# Shaping a nanobody against a ParB-like nuclease domain

The target was a ParB-like nuclease domain from Pseudomonadota: MIKPMITQIFQSVGATLNPESPPLISCQKHLDMNVVRNKMAHFQVFVVRVHDVELRGKRYWLVVDGHHNLAAALLSGKPIKWKEPPRKYQNIMKKYTASELEHFLIQNVTDSPHFYVATGRTVMELL

The starting nanobody, numbered sequentially along its chain, was: QVQLQESGGGLVQPGGSLRLSCAASGTIIRLSVMGWYRQAPGKERELVASILNEAITAYAESVEGRFTISRDNVKNTLYLQMNSLKPEDTAMYYCRDNIRGSWGQGTQVTVSS

Every structure and binding outcome here came from computation, not from experimental measurement.

## 1. V33I

The first candidate, V33I in CDR1, was expected to be a weaker binder than the start. Valine and isoleucine both rested against the target's L74 and L75, so the extra carbon found no new partner, though the contacts did not explain the loss.

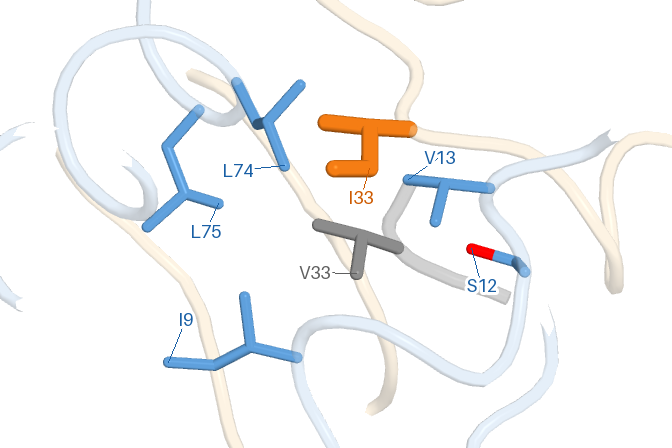
V33I near target V13, L74 and L75, with the old side chain gray, the new one orange and target residues blue. The close-ups each come from a single predicted structure, whose polar contacts are dashed; some don't hold up in repeat predictions, and the text doesn't count them.

## 2. L31W, S50A and I56F

Combining L31W in CDR1 with S50A and I56F in CDR2 was predicted to impair binding severely. The original residues had touched target T119, L75 and M33, with the serine hydrogen-bonding to the L75 backbone. This candidate could not be placed reliably, and no single substitution could be blamed.

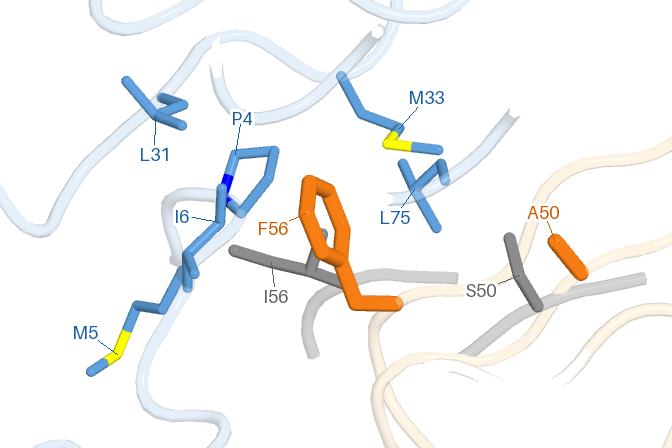
I56F and S50A, with target residues including L31, M33 and L75.

## 3. L52I

L52I in CDR2 left predicted binding essentially unchanged. Leucine had only grazed target L75, whereas isoleucine settled against L74 and L75 as the nanobody shifted. The added hydrophobic contact brought no clear benefit, and the starting sequence remained the working design.

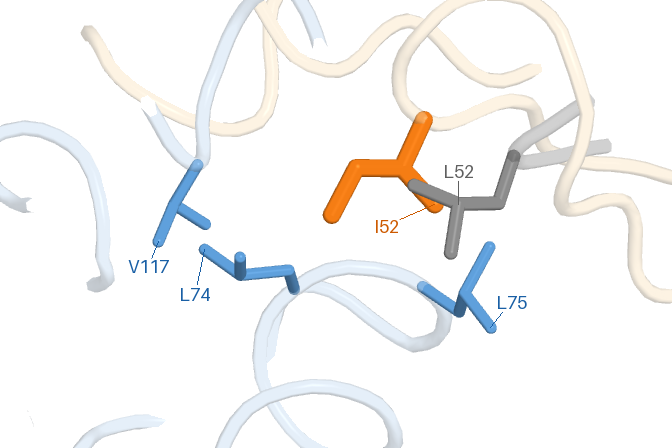
L52I beside target L74, L75 and V117.

## 4. R30E

A charge reversal in CDR1, R30E, was predicted to improve binding. Arginine had held its positive charge near the target's R121, and glutamate turned that likely repulsion into a salt bridge. The binder's N98 also gained a hydrogen bond to the backbone of target L75. This became the working design.

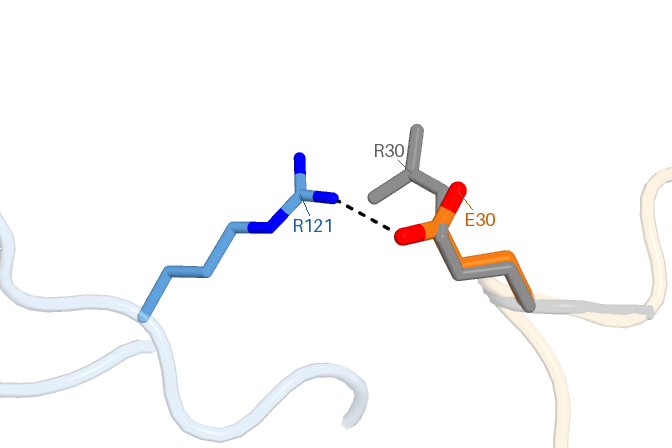
R30E and target R121, with the old binder laid onto the new pose.

## 5. I99Y

With I99Y in CDR3, the nanobody was expected to be a weaker binder. Tyrosine kept isoleucine's contact with target L17 and added L74, but the pose moved and binder N98 lost its bond to target L75. Accommodating the ring here may have cost more than it returned.

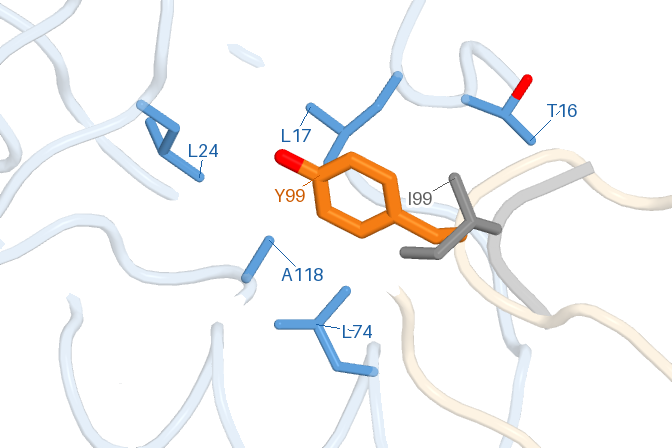
I99Y among target T16, L17, L24, L74 and A118.

## 6. V33I, L52F and T57N

V33I in CDR1, with L52F and T57N in CDR2, was expected to give a much weaker binder. Binder V33 and L52 had both leaned on target L74, while T57 skimmed target M33 and R37. No dependable complex emerged afterward. Crowding around L74 was one possible cause, but the substitutions could not be disentangled.

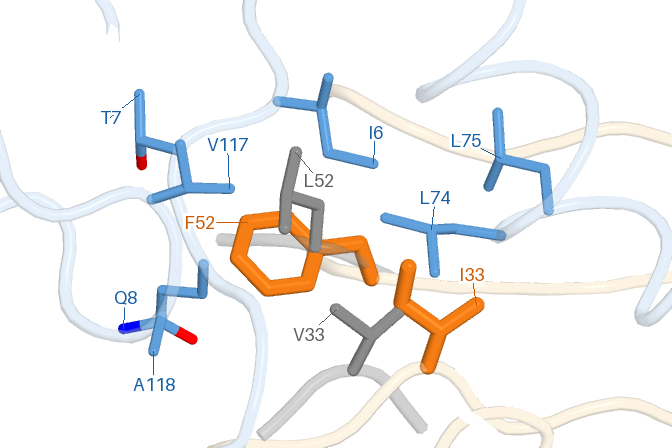
V33I and L52F, with target residues including L74, L75 and V117.

## 7. S50W

S50W in CDR2 was predicted to impair binding sharply. Serine had nestled against target L75 and hydrogen-bonded to its backbone. With tryptophan, the model found no convincing arrangement, probably because the hydroxyl was gone and the large ring had no room.

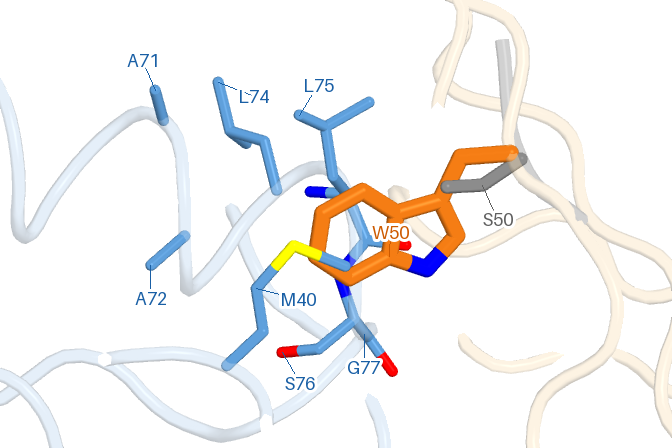
S50W laid onto the earlier design's pose, near target M40, L74, L75 and S76.

## 8. A58V

The CDR2 substitution A58V was expected to make a stronger binder. Alanine already touched the target's M40 and L75, and valine kept both partners. Its two additional methyl groups presumably filled that hydrophobic patch more snugly. A58V joined R30E in the working design.

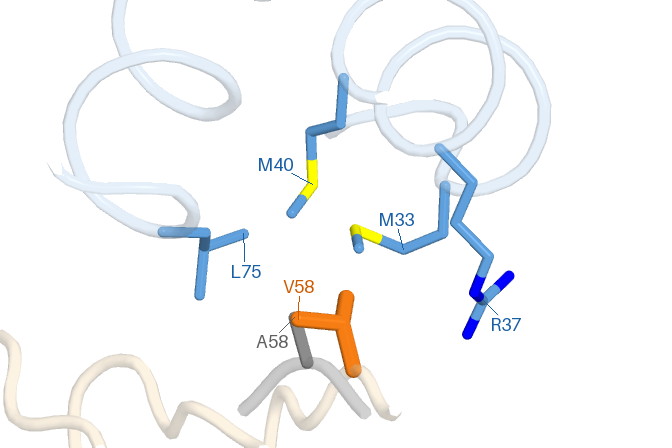
A58V beside target M33, R37, M40 and L75.

## 9. S50R

Back in CDR2, S50R was predicted to impair binding greatly. Serine's close fit and hydrogen bond with target L75 gave way to an uncertain pose. Arginine can donate hydrogen bonds too, but its long, charged side chain seemed ill suited to the space.

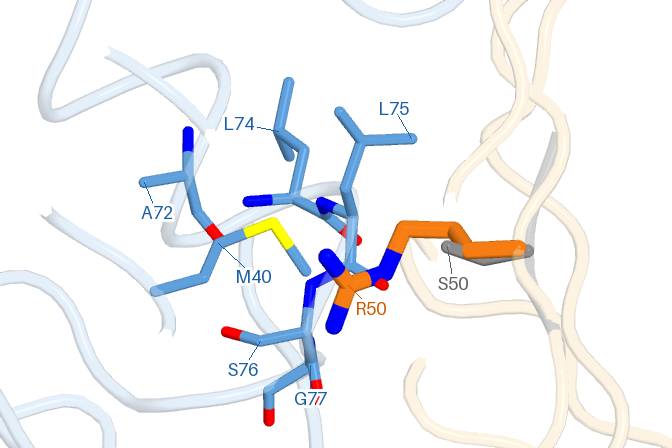
S50R laid onto the earlier design's pose, near target M40, L75 and S76.

## 10. S50T

The S50T candidate was expected to be a far weaker binder. Threonine preserved both the contact with target L75 and the bond to its backbone, and binder I99 even gained contact with target L74. The contacts offered no explanation, although the added methyl may have strained a tight site.

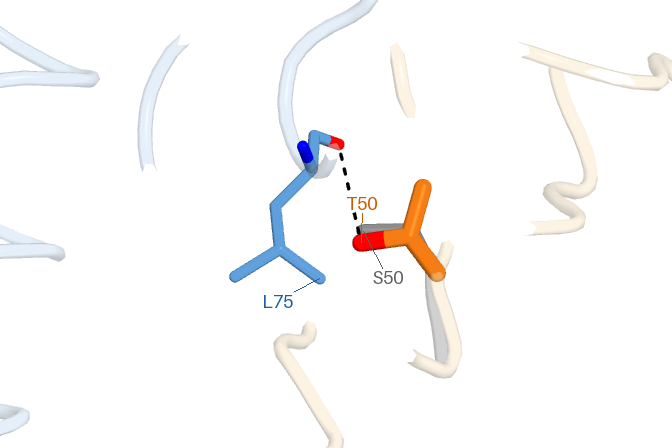
S50T next to target L75.

## 11. L31V

Shortening a CDR1 side chain through L31V was predicted to improve binding substantially. Leucine had lacked a steady partner, and valine merely brushed target A118. The gains lay elsewhere: binder S32 formed a backbone-to-backbone hydrogen bond with A118, while binder V33 and I99 reached target L75 and L74, respectively. The smaller residue apparently let the loop settle closer, and L31V entered the working design.

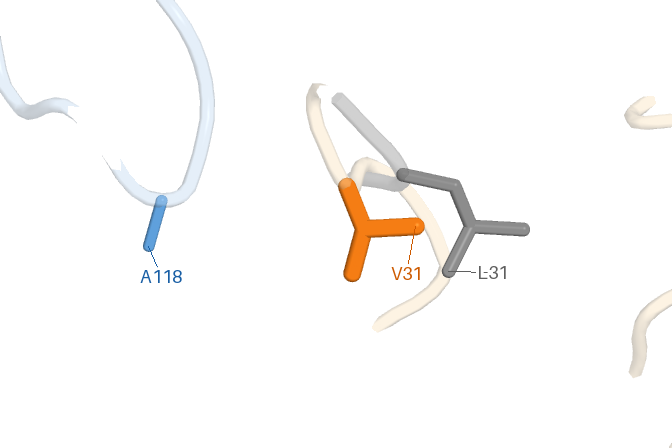
L31V next to target A118.

## 12. V31I, V33L and I99F

Three enlargements, V31I and V33L in CDR1 and I99F in CDR3, were together predicted to impair binding heavily. Position 31 lost its light touch on target A118, and position 33 lost target L75. Phenylalanine gave up target L74, and its backbone bonded to T16 instead of L17. Binder S32 also lost bonds to target V117 and A118 and contact with T119, suggesting that the combination unseated CDR1.

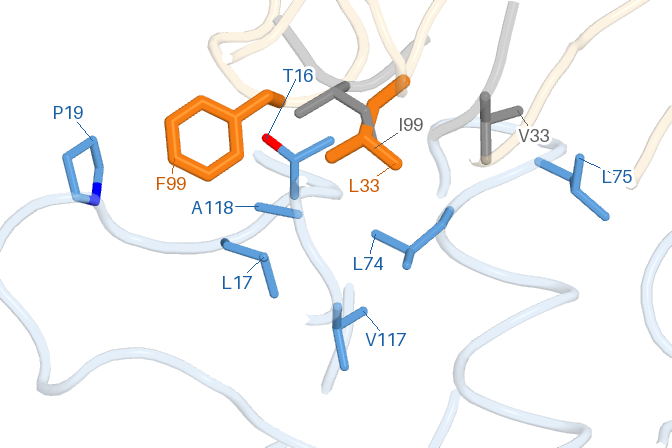
I99F and V33L, with target residues including T16, L17, L74 and A118.

## 13. L52Q

L52Q in CDR2 was expected to yield a much weaker binder. Leucine had lightly touched target L31 and L75; glutamine retained only the latter. The nanobody shifted, and despite some new contacts, binder E30 lost its salt bridge and S32 lost bonds to target V117 and A118. A polar amide may have sat poorly beside these leucines.

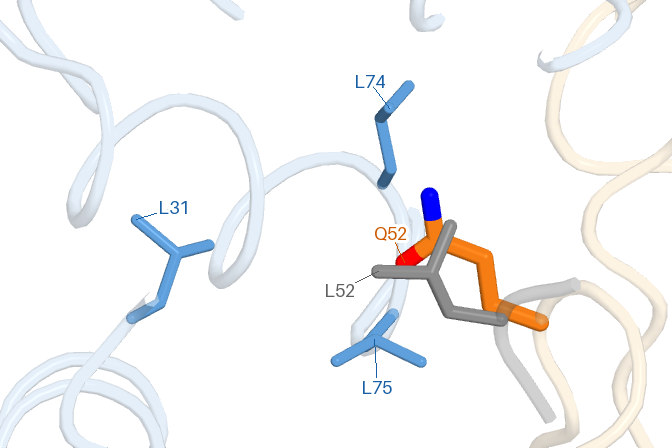
L52Q near target L31, L74 and L75.

## 14. S32L

In CDR1, S32L was predicted to impair binding. Leucine kept the main-chain bond with target A118 and the contact with T119, but could not replace serine's side-chain hydrogen bonds to the V117 and A118 backbones. Extra contact between binder E30 and target T119 and R121 apparently did not make up for the missing hydroxyl.

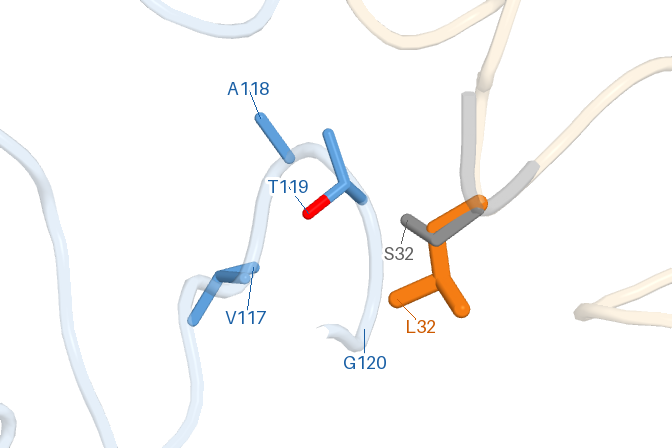
S32L alongside target V117, A118, T119 and G120.

## 15. E54D, I56Y and I99Y

A candidate carrying E54D and I56Y in CDR2 and I99Y in CDR3 was expected to be a stronger binder. Position 54 had no stable partner before or after. Y56 kept isoleucine's contact with target M33, added target L31, and hydrogen-bonded to the K29 and L31 backbones, as suited a ring tipped with a hydroxyl.

Y99 traded target L17 and L74 for A15 and V117, kept A118, and bonded through its backbone to T16. Binder L52 gained target A71, while V33 lost target L75. Since I99Y alone had fared worse in an earlier background, Y56 was a plausible contributor, but no candidate isolated it. All three entered the working design.

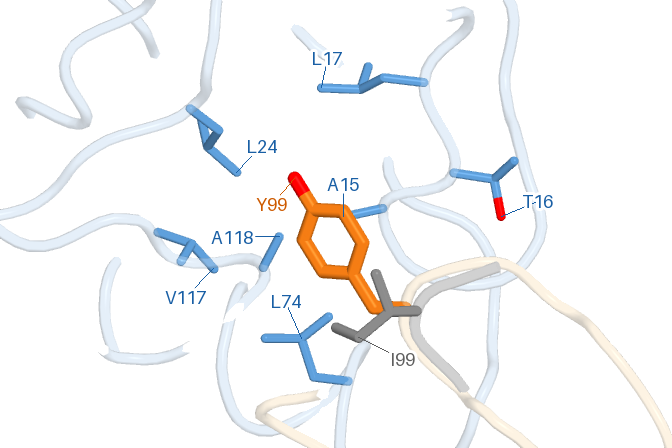
I99Y, with target residues including A15, T16, L17, V117 and A118.

## 16. L52N

L52N in CDR2 was predicted to impair binding drastically. Leucine had been lying against target A71 and L75, and asparagine left the complex without a trustworthy pose. As with glutamine, the result suggested that this surface needed a nonpolar partner.

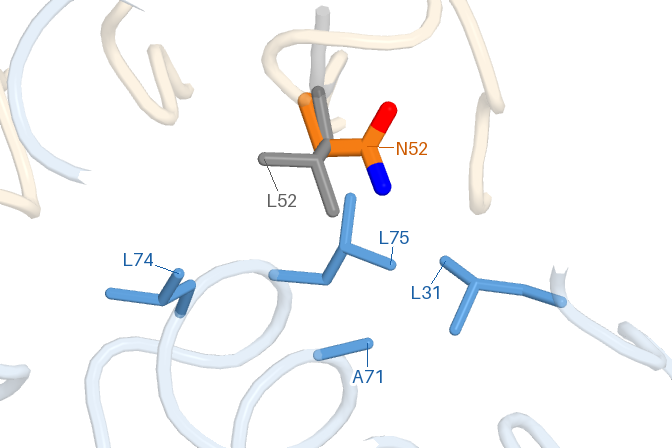
L52N laid onto the earlier design's pose, near target L31, A71, L74 and L75.

## 17. V31D

With V31D in CDR1, the nanobody was expected to be a far weaker binder. Aspartate contacted target T119, where valine had brushed A118. Binder Y99 picked up target L17, but E30 lost target T119 and S32 lost bonds to target V117 and A118. Small size was apparently insufficient, and the charge may have disturbed the loop.

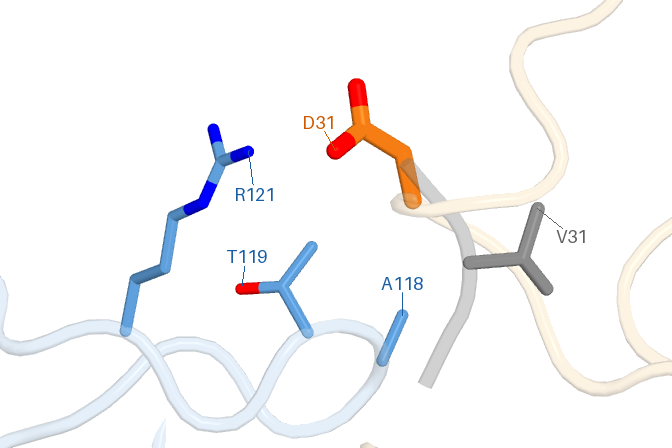
V31D near target A118, T119 and R121.

## What the target wanted

Candidate 15 was the best overall, carrying R30E, L31V, E54D, I56Y, A58V and I99Y. Its interface was modelled with confidence, and it was expected to be a much stronger binder than the start.

Its sequence was: QVQLQESGGGLVQPGGSLRLSCAASGTIIEVSVMGWYRQAPGKERELVASILNDAYTVYAESVEGRFTISRDNVKNTLYLQMNSLKPEDTAMYYCRDNYRGSWGQGTQVTVSS

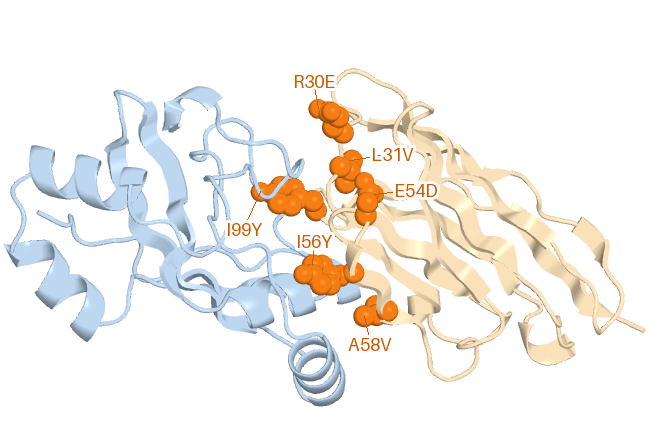
The final complex, with the target pale blue, the binder pale orange and side chains differing from the start as orange spheres.

The predictions favored hydrogen bonds to the target's backbone, arranged around a hydrophobic patch at target L74 and L75. In CDR1, that meant a serine at 32 bonding to target V117 and A118, supported by a compact, nonpolar valine at 31 and a glutamate at 30 facing target R121.

On the patch, the favored binder residues were valine at 33 and 58, an aliphatic side chain at 52, and serine at 50. The binder's Y37, R96 and N98 bonded to nearby target backbone but were never varied. Tyrosines at 56 and 99 extended the interface, though they were favored only as part of a combined change.

The predictions argued against positive charge at binder position 30, bulk or negative charge at 31, losing the hydroxyl at 32, enlarging 33, polar amides at 52, and every replacement tried for S50.